Scientist: The target is EutQ, an ethanolamine utilization protein from Gammaproteobacteria. The site is the edge of a beta strand and the surface around it, and the design is a 71-residue minibinder.

Target sequence: MIQPLAINVDQVRYTQRPLSGQARVKMGWSVPLEDEGPLLAGFARWDGDDSPYKILDYDEVLIVLEGHFGFQLESGERFEGGPHTTLRIPRDTAVKYFGTEAKVFFVITPPGE

Starting binder: GEERERTLLEVRWKGRTYLLELKGFRRYKSASDLSPKIRKRLPLVLSAMLGENVKESDIESIAVVRRRRER

Folding the sequences together gives this model.
């Protein structure tokens, strides 16, 4: 059974994310996959915009906590903002992320039925 | 807590192979497991990556490749 929790960003252990191009990306889970819950959540620090396009097979919502963060679609359309901006990326969307000294909190839903 | 493996698409276009990451948790055995939405995005993504007009009809093959994350 999934248990309640409270996790502060200071308790999150960050790891370097590979396949980020030249972007400096660290992320850490606050609601991790091993809980096997319907939602996963974590924090990311992002500096750079050399991220290659990725296609997401999950839905993602995130909020910018610090800095400036966003994503670009293959059409060239950009969605971005500074602190307290909410961003949503539906599953099966191709995105290229970018950020400048960004800190974000994200929630994703793994593909279900 | 991400997947231990990354799913990559090897897309062959005009004699060259390009890699795209599928981020997430679904297991794909082959290109036939790709959703129609993903399939329609492939030429658009390649066009953006290459600065070319990539048509779906010119994509020679798509292969699903799994690659272990670093230990």
């Amino acid at each position: 059974m999934i248990q309640p929790l409270a996790i502060n960003v200071d308790q999150v252990r960050y790891t370097q994310r590979p396949l980020s191009g030249q972007a400096r990306v660290k992320m850490g889970w606050s609601v991790p996959l091993e809980d096997e819950g319907p939602l996963l959540a974590g924090f990311a620090r992002w500096d750079g915009d050399d991220s290659p396009y990725k296609i997401l097979d999950y839905d993602e919502v995130l909020i910018v906590l610090e800095g400036h963060f966003g994503f670009q679609l293959e059409s060239g359309e950009r969605f971005e903002g500074g602190p307290h901006t909410t961003l949503r990326i539906p599953r099966d969307t191709a995105v290229k992320y970018f950020g400048t000294e960004a800190k974000v909190f994200f929630v994703i839903t793994p593909p279900g039925e | 807590g991400e997947e231990r493996e990354r799913t990559l698409l090897e897309v062959r276009w005009k004699g060259r192979t390009y890699l795209l990451e599928l981020k997430g948790f679904r297991r794909y055995k082959s290109a036939s497991d790709l959703s129609p939405k993903i399939r329609k995005r492939l030429p658009l993504v390649l066009s953006a990556m290459l600065g070319e007009n990539v048509k779906e009809s010119d994509i020679e093959s798509i292969a699903v490749v799994r690659r272990r994350r670093e230990r």

How do the two fit together?

Colleague: The binder's second strand forms backbone hydrogen bonds with target I55 and D57. The following loop lies against a hydrophobic patch, and the binder's helix covers target Y53, E74 and D92. All structures and outcomes here are computed predictions, not measurements.

Scientist: Each mutant is compared with the working design, the best so far. Take F25->S, in that loop. The phenylalanine contacts target L33, L40, Y58, I108, P110 and P111, and its backbone bonds to D57.

Colleague: This mutant is predicted to bind worse, and no reliable complex emerges. Serine is probably too small and polar to cover the hydrophobic patch.

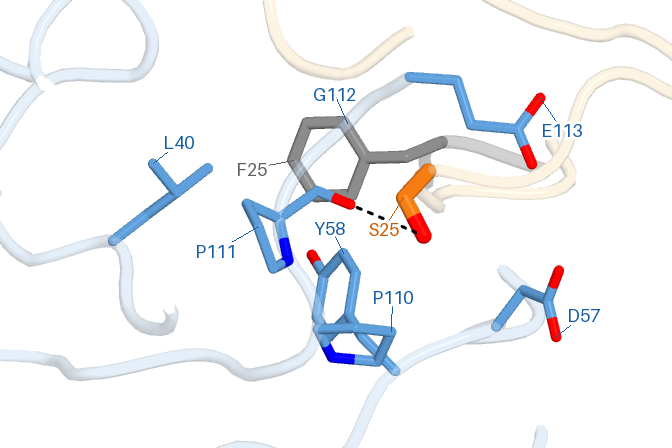
Binder F25->S, with the old side chain gray, the new one orange, and target residues including L40, Y58 and P110 blue. Here and below, any dashes link polar atoms that lie close in one sampled model; the description keeps to bonds found in a majority of the models.

Scientist: What about R26->H/K37->E/V45->M? Loop residue R26 touches target D57 and P111, bonding to D57 through its backbone. On the helix, K37 meets target D92 and V45 meets target Y53.

Colleague: The modelled interface deteriorates, leaving the binder's placement uncertain. A glutamate beside target D92 could be repelled, but the three effects cannot be separated.

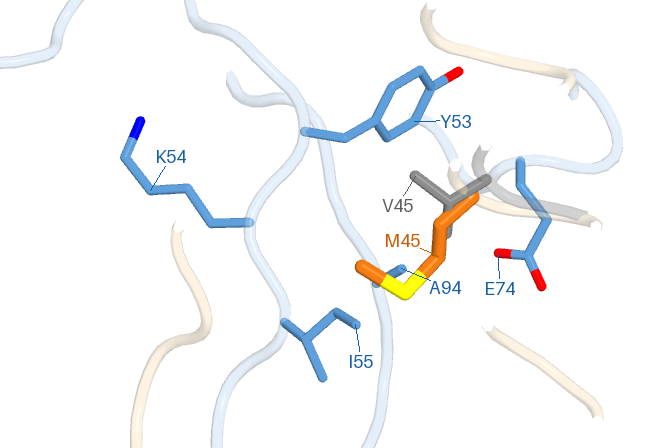
Binder V45->M, overlaid on the earlier pose, near target Y53, I55 and A94.

Scientist: In R41->K, the helix arginine makes a salt bridge with target E74, bonds to the backbone of D92 and rests against T93. How does lysine compare?

Colleague: It is predicted to bind better, and this becomes the working design. Lysine retains only the salt bridge, while binder Y28 gains contact with target D57. The slimmer cation may let the binder settle differently, though the local contacts alone don't explain the gain.

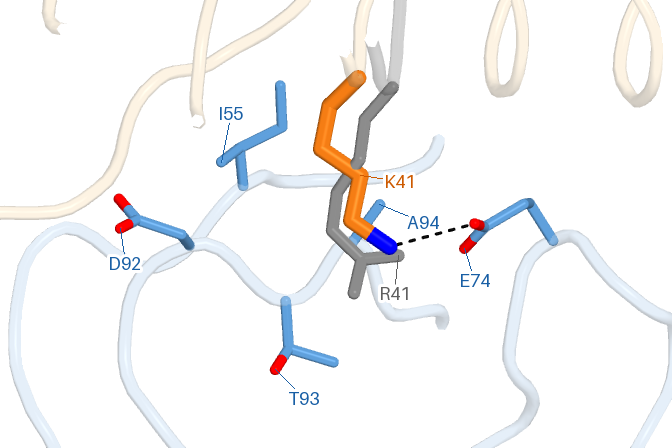
Binder R41->K among target E74, D92 and T93.

Scientist: Consider R4->E/K23->S/R69->V, one swap on each strand. R4 lies against target W29, K23 against target K54, L56 and Y58, and R69 grazes target R17.

Colleague: Predicted binding is worse. Binder S23 keeps the backbone pairing and hydrogen-bonds to target K54. Binder V69 sits on target P18, which E4 only brushes. Binder E21 gains target L19, while L22 loses target D57. The lost packing may outweigh the gains, but no single swap can be blamed.

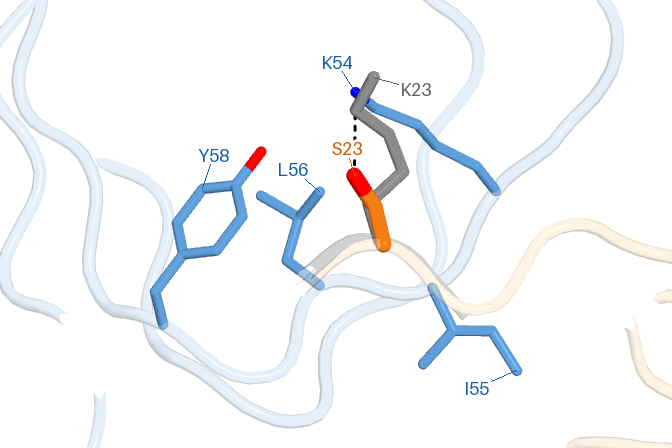
Binder K23->S beside target K54, I55, L56 and Y58.

Scientist: And R6->V alone? That first-strand arginine has no consistent contact with the target.

Colleague: The modelled interface deteriorates. Valine reaches target L19, a reasonable hydrophobic pairing, while binder L22 loses target D57. These contacts don't clearly explain the result.

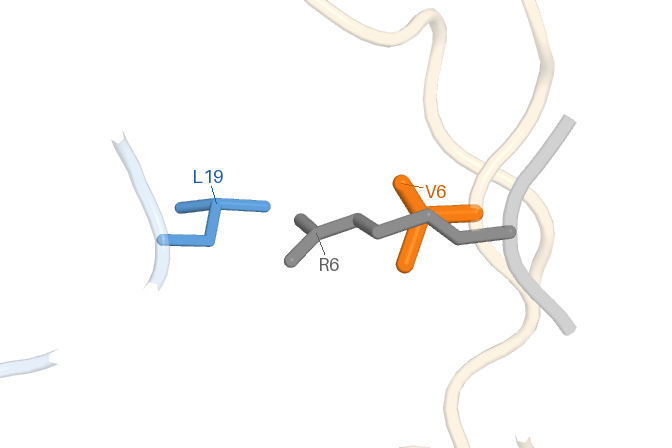
Binder R6->V next to target L19.

Scientist: What happens with K23->S/F25->G/R26->S? In the working design, K23 touches target K54, L56 and Y58, F25 covers target L33, L40 and P111, and R26 skims target D57 and G112.

Colleague: That mutant is predicted to bind far worse, with no dependable placement. Glycine removes the ring and loosens the loop, a likely cause given F25->S, although the other swaps may contribute.

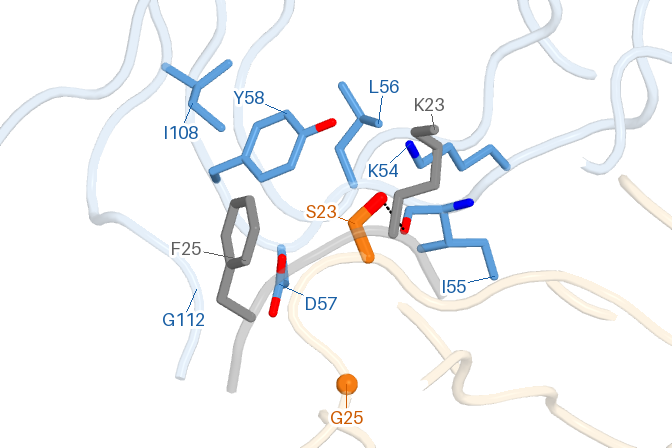
Binder K23->S/F25->G with target K54, D57, Y58 and I108.

Scientist: How does R4->E fare by itself, replacing the arginine that lies on target W29?

Colleague: It is predicted to bind worse. Glutamate finds no lasting partner. Binder L22 and Y28 lose their packing against target D57, although the F25 and R26 backbones bond to it and binder R69 reaches target P18. A short, acidic side chain seems poorly suited to packing on this surface.

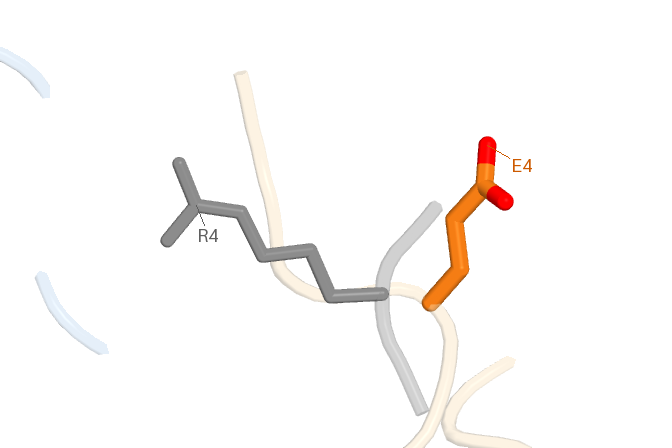
Binder R4->E, with the old binder overlaid on the new pose and no target residue close enough to draw.

Scientist: Then there is L22->N/G24->Y/R26->Q, where the second strand runs into the loop. L22 contacts target I55 and D57. G24 lightly touches target D57 and Y58, as R26 does target D57 and G112.

Colleague: The modelled interface deteriorates, and the binder docks differently. Its Y24 lies on target W29, while Q26 contacts target E34 and bonds to it through the backbone. Binder N22 only grazes that glutamate. Losing a hydrophobic strand residue and a flexible glycine together may disfavor the original arrangement.

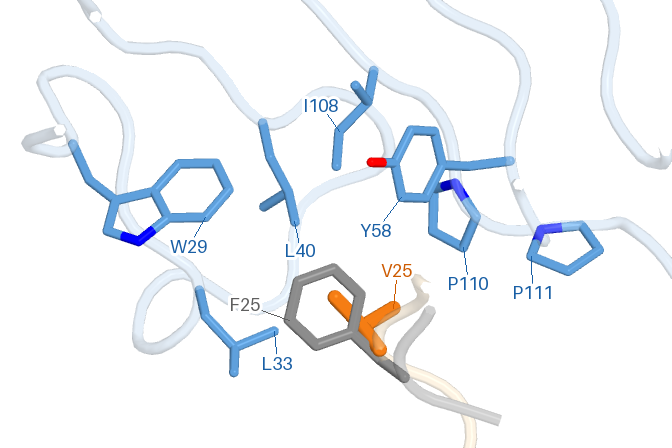
Binder F25->V among target L33, L40, Y58 and P110.

Scientist: Before moving on, what about A48->R? This helix alanine sits against target Y53 and E74.

Colleague: The mutant is predicted to bind worse. Arginine keeps those contacts and adds hydrogen bonds to the backbone of target E74 and S75, but binder L22 loses target D57 and binder K23 loses its packing on target K54. Accommodating a long side chain under the helix may disturb the strand.

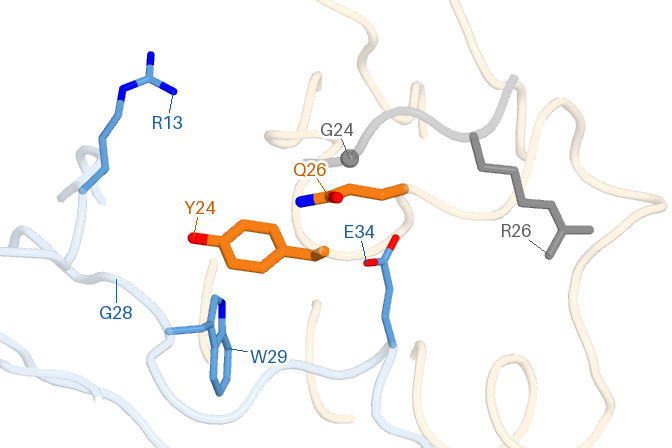
Binder G24->Y/R26->Q near target W29 and E34, with the old binder overlaid on the new pose.



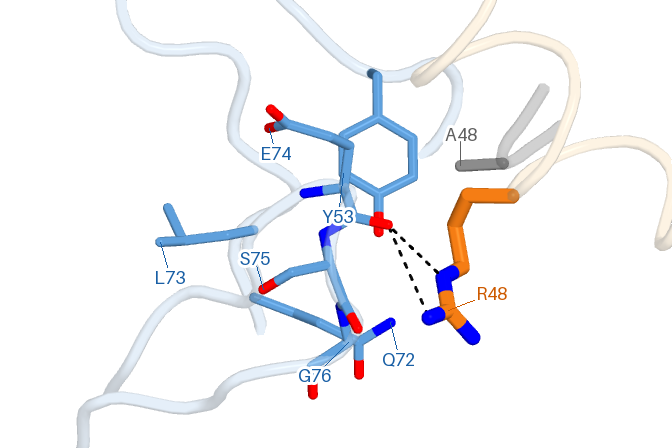
Binder A48->R near target Y53, E74 and S75.

Scientist: And F25->V/K37->H/K41->R? F25 covers target L33, L40 and P111, K37 meets target D92, and K41 pairs with target E74.

Colleague: Predicted binding is far worse, and the complex is uncertain. The mutant undoes the favorable lysine swap, and valine probably cannot span the patch as the ring does. Histidine's share is unknown.

Scientist: What does K41->A do, replacing the lysine that forms the salt bridge with target E74?

Colleague: The modelled interface deteriorates. Alanine hardly reaches target E74. Binder F25 and R26 gain backbone bonds to target D57, but L22 and Y28 lose contact with it, and binder K23 leaves target Y58. The charge pair probably helps position the helix.

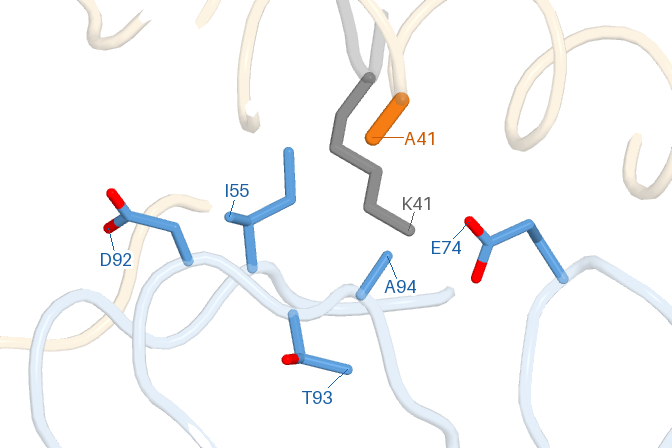
Binder K41->A with target E74, D92 and T93.

Scientist: Also on the helix is L44->P/A48->G. Both original residues touch target E74, and A48 also meets target Y53.

Colleague: This pair is predicted to bind worse, without a trustworthy docked structure. Proline interrupts helical hydrogen bonding and glycine adds flexibility, so either could destabilize the helix.

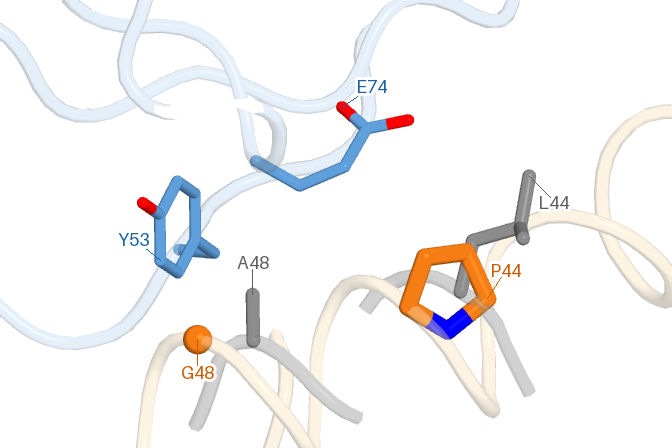
Binder L44->P/A48->G beside target Y53 and E74.

Scientist: How about R6->V/K23->S/L42->I? R6 has no regular partner, K23 lies along target K54, L56 and Y58, and helix residue L42 just reaches target I55.

Colleague: The modelled interface improves greatly, and all three swaps enter the working design. Binder V6 contacts target P18 and L19. Binder S23 keeps the strand pairing and hydrogen-bonds to target K54 and Y58. Binder I42 still only brushes target I55, and L22 loses target D57. Since R6->V was unfavorable alone and K23->S appeared in unfavorable combinations, the swaps seem to depend on their context. Isoleucine might adjust the binder's internal packing, but no mutant isolates it.

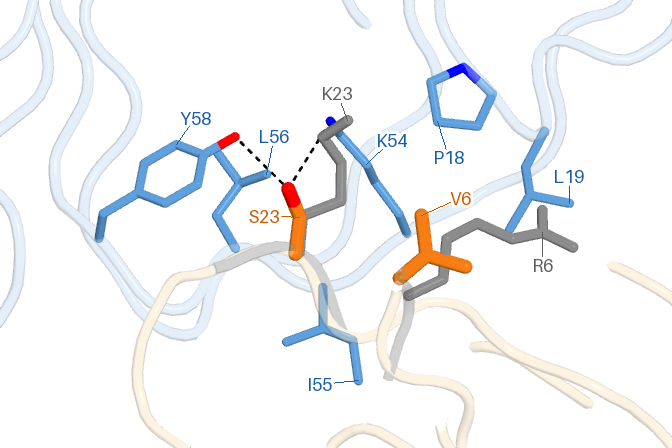
Binder R6->V/K23->S with target P18, L19, K54 and Y58.

Scientist: From there, take E3->F/E21->D. First-strand E3 sits near the like charge of target E34. Second-strand E21 touches target L19 and K54 and pairs with the backbone of I55.

Colleague: It is predicted to bind worse. Binder F3 reaches target L33 and Y58, D21 adds a backbone bond to target Y53, and the binder's first two residues gain contacts. However, binder S23 loses target K54 and its backbone bond to I55. Disturbing the central pairing may cost more than the additions return.

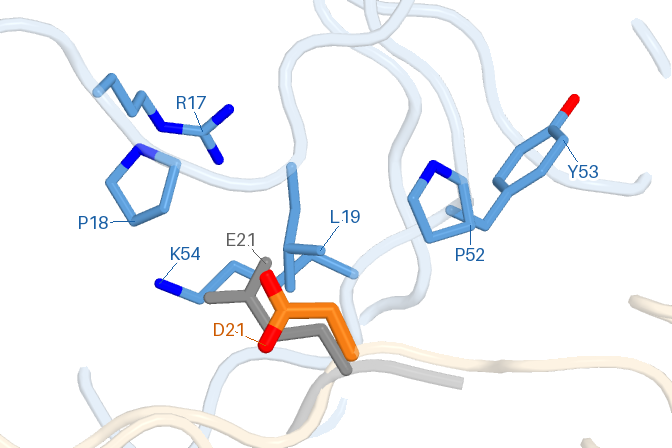
Binder E21->D near target L19, Y53 and K54.

Scientist: What of S35->L? This serine, in the loop before the helix, makes only glancing contact with target D92.

Colleague: The modelled interface deteriorates sharply, and the binder has no convincing position. So faint a contact doesn't explain that. Serine may support the turn into the helix, or leucine may not fit there.

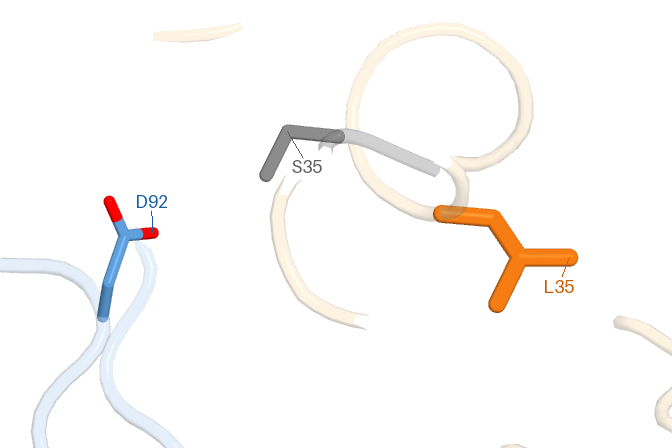
Binder S35->L, overlaid on the earlier pose, beside target D92.

Scientist: In V45->L/R69->M, the helix valine rests on target Y53 and the third-strand arginine on target P18. What is expected?

Colleague: Far worse predicted binding. Yet binder L45 touches target Y53, I55 and A94, M69 touches target P18 and L19, and binder I38 gains target D92. The contacts don't account for the drop. A larger residue at binder position 45 might shift the helix, but neither swap appears alone.

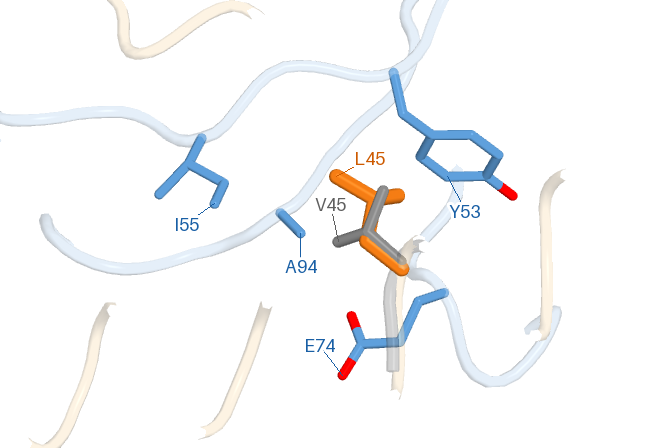
Binder V45->L among target Y53, I55, E74 and A94.

Scientist: And E21->K/G24->Q? E21 lies on target L19 and K54 and bonds to the I55 backbone, while G24 skims target D57 and Y58.

Colleague: This mutant is predicted to bind far worse and yields no reliable arrangement. Lysine could be repelled by target K54 and R17, and glutamine may resist a loop shape that glycine permits.

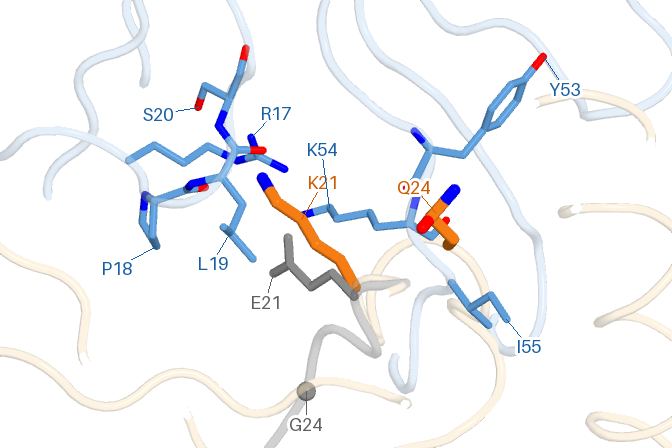
Binder E21->K/G24->Q, overlaid on the earlier pose, near target R17, L19 and K54.

Scientist: What about R4->F/R69->V? R4 now lacks a stable contact, and R69 rests on target P18.

Colleague: The modelled interface improves, so both swaps are kept. Both new side chains lie against target P18, and binder E2 gains a salt bridge with target R13, although binder S23 loses its hydrogen bond to target K54. Nonpolar groups plausibly suit the proline ring, but the credit belongs to the pair.

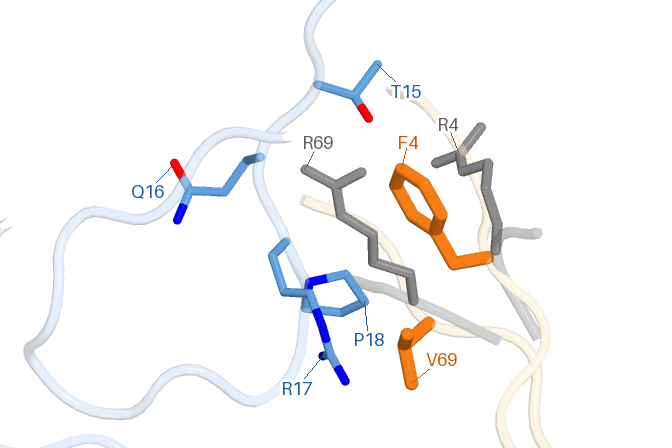
Binder R4->F/R69->V with target T15, Q16, R17 and P18.

Scientist: Which design ranks best overall?

Colleague: That one, carrying R4->F/R6->V/K23->S/R41->K/L42->I/R69->V. It is predicted to bind far better than the start, and its interface is modelled with confidence.

Final sequence: GEEFEVTLLEVRWKGRTYLLELSGFRRYKSASDLSPKIRKKIPLVLSAMLGENVKESDIESIAVVRRRVER

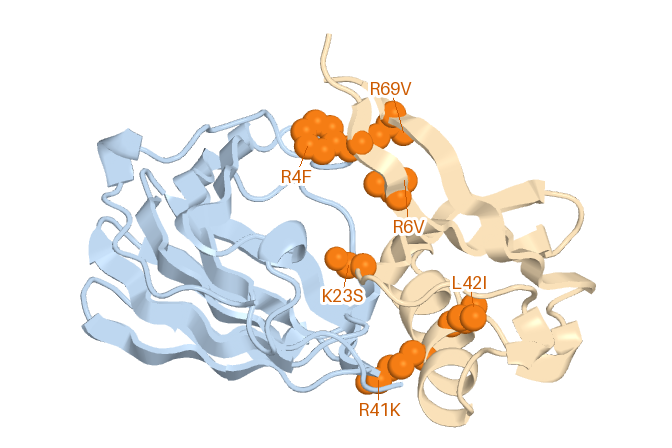
The whole final complex, with the target pale blue, the binder pale orange and side chains that differ from the start as orange spheres.

Scientist: So what does this target want from a binder?

Colleague: The predictions favor a strand paired with target I55 and D57. Along it, binder E21 offers a negative charge to target R17, and S23, alongside V6 and I42, hydrogen-bonds to target Y58. They favor a large aromatic at binder position 25 for target L33, L40, I108 and P110, and nonpolar residues at 4, 6 and 69, in combination, around target P18 and L19. On the helix, they favor lysine at 41 for target E74, with compact V45 and A48 over target Y53.

They disfavor shrinking binder F25, enlarging S35 or A48, and combinations that reverse interface charges or put helix breakers in the helix. Added contacts alone are a poor guide, especially when the strand pairing suffers.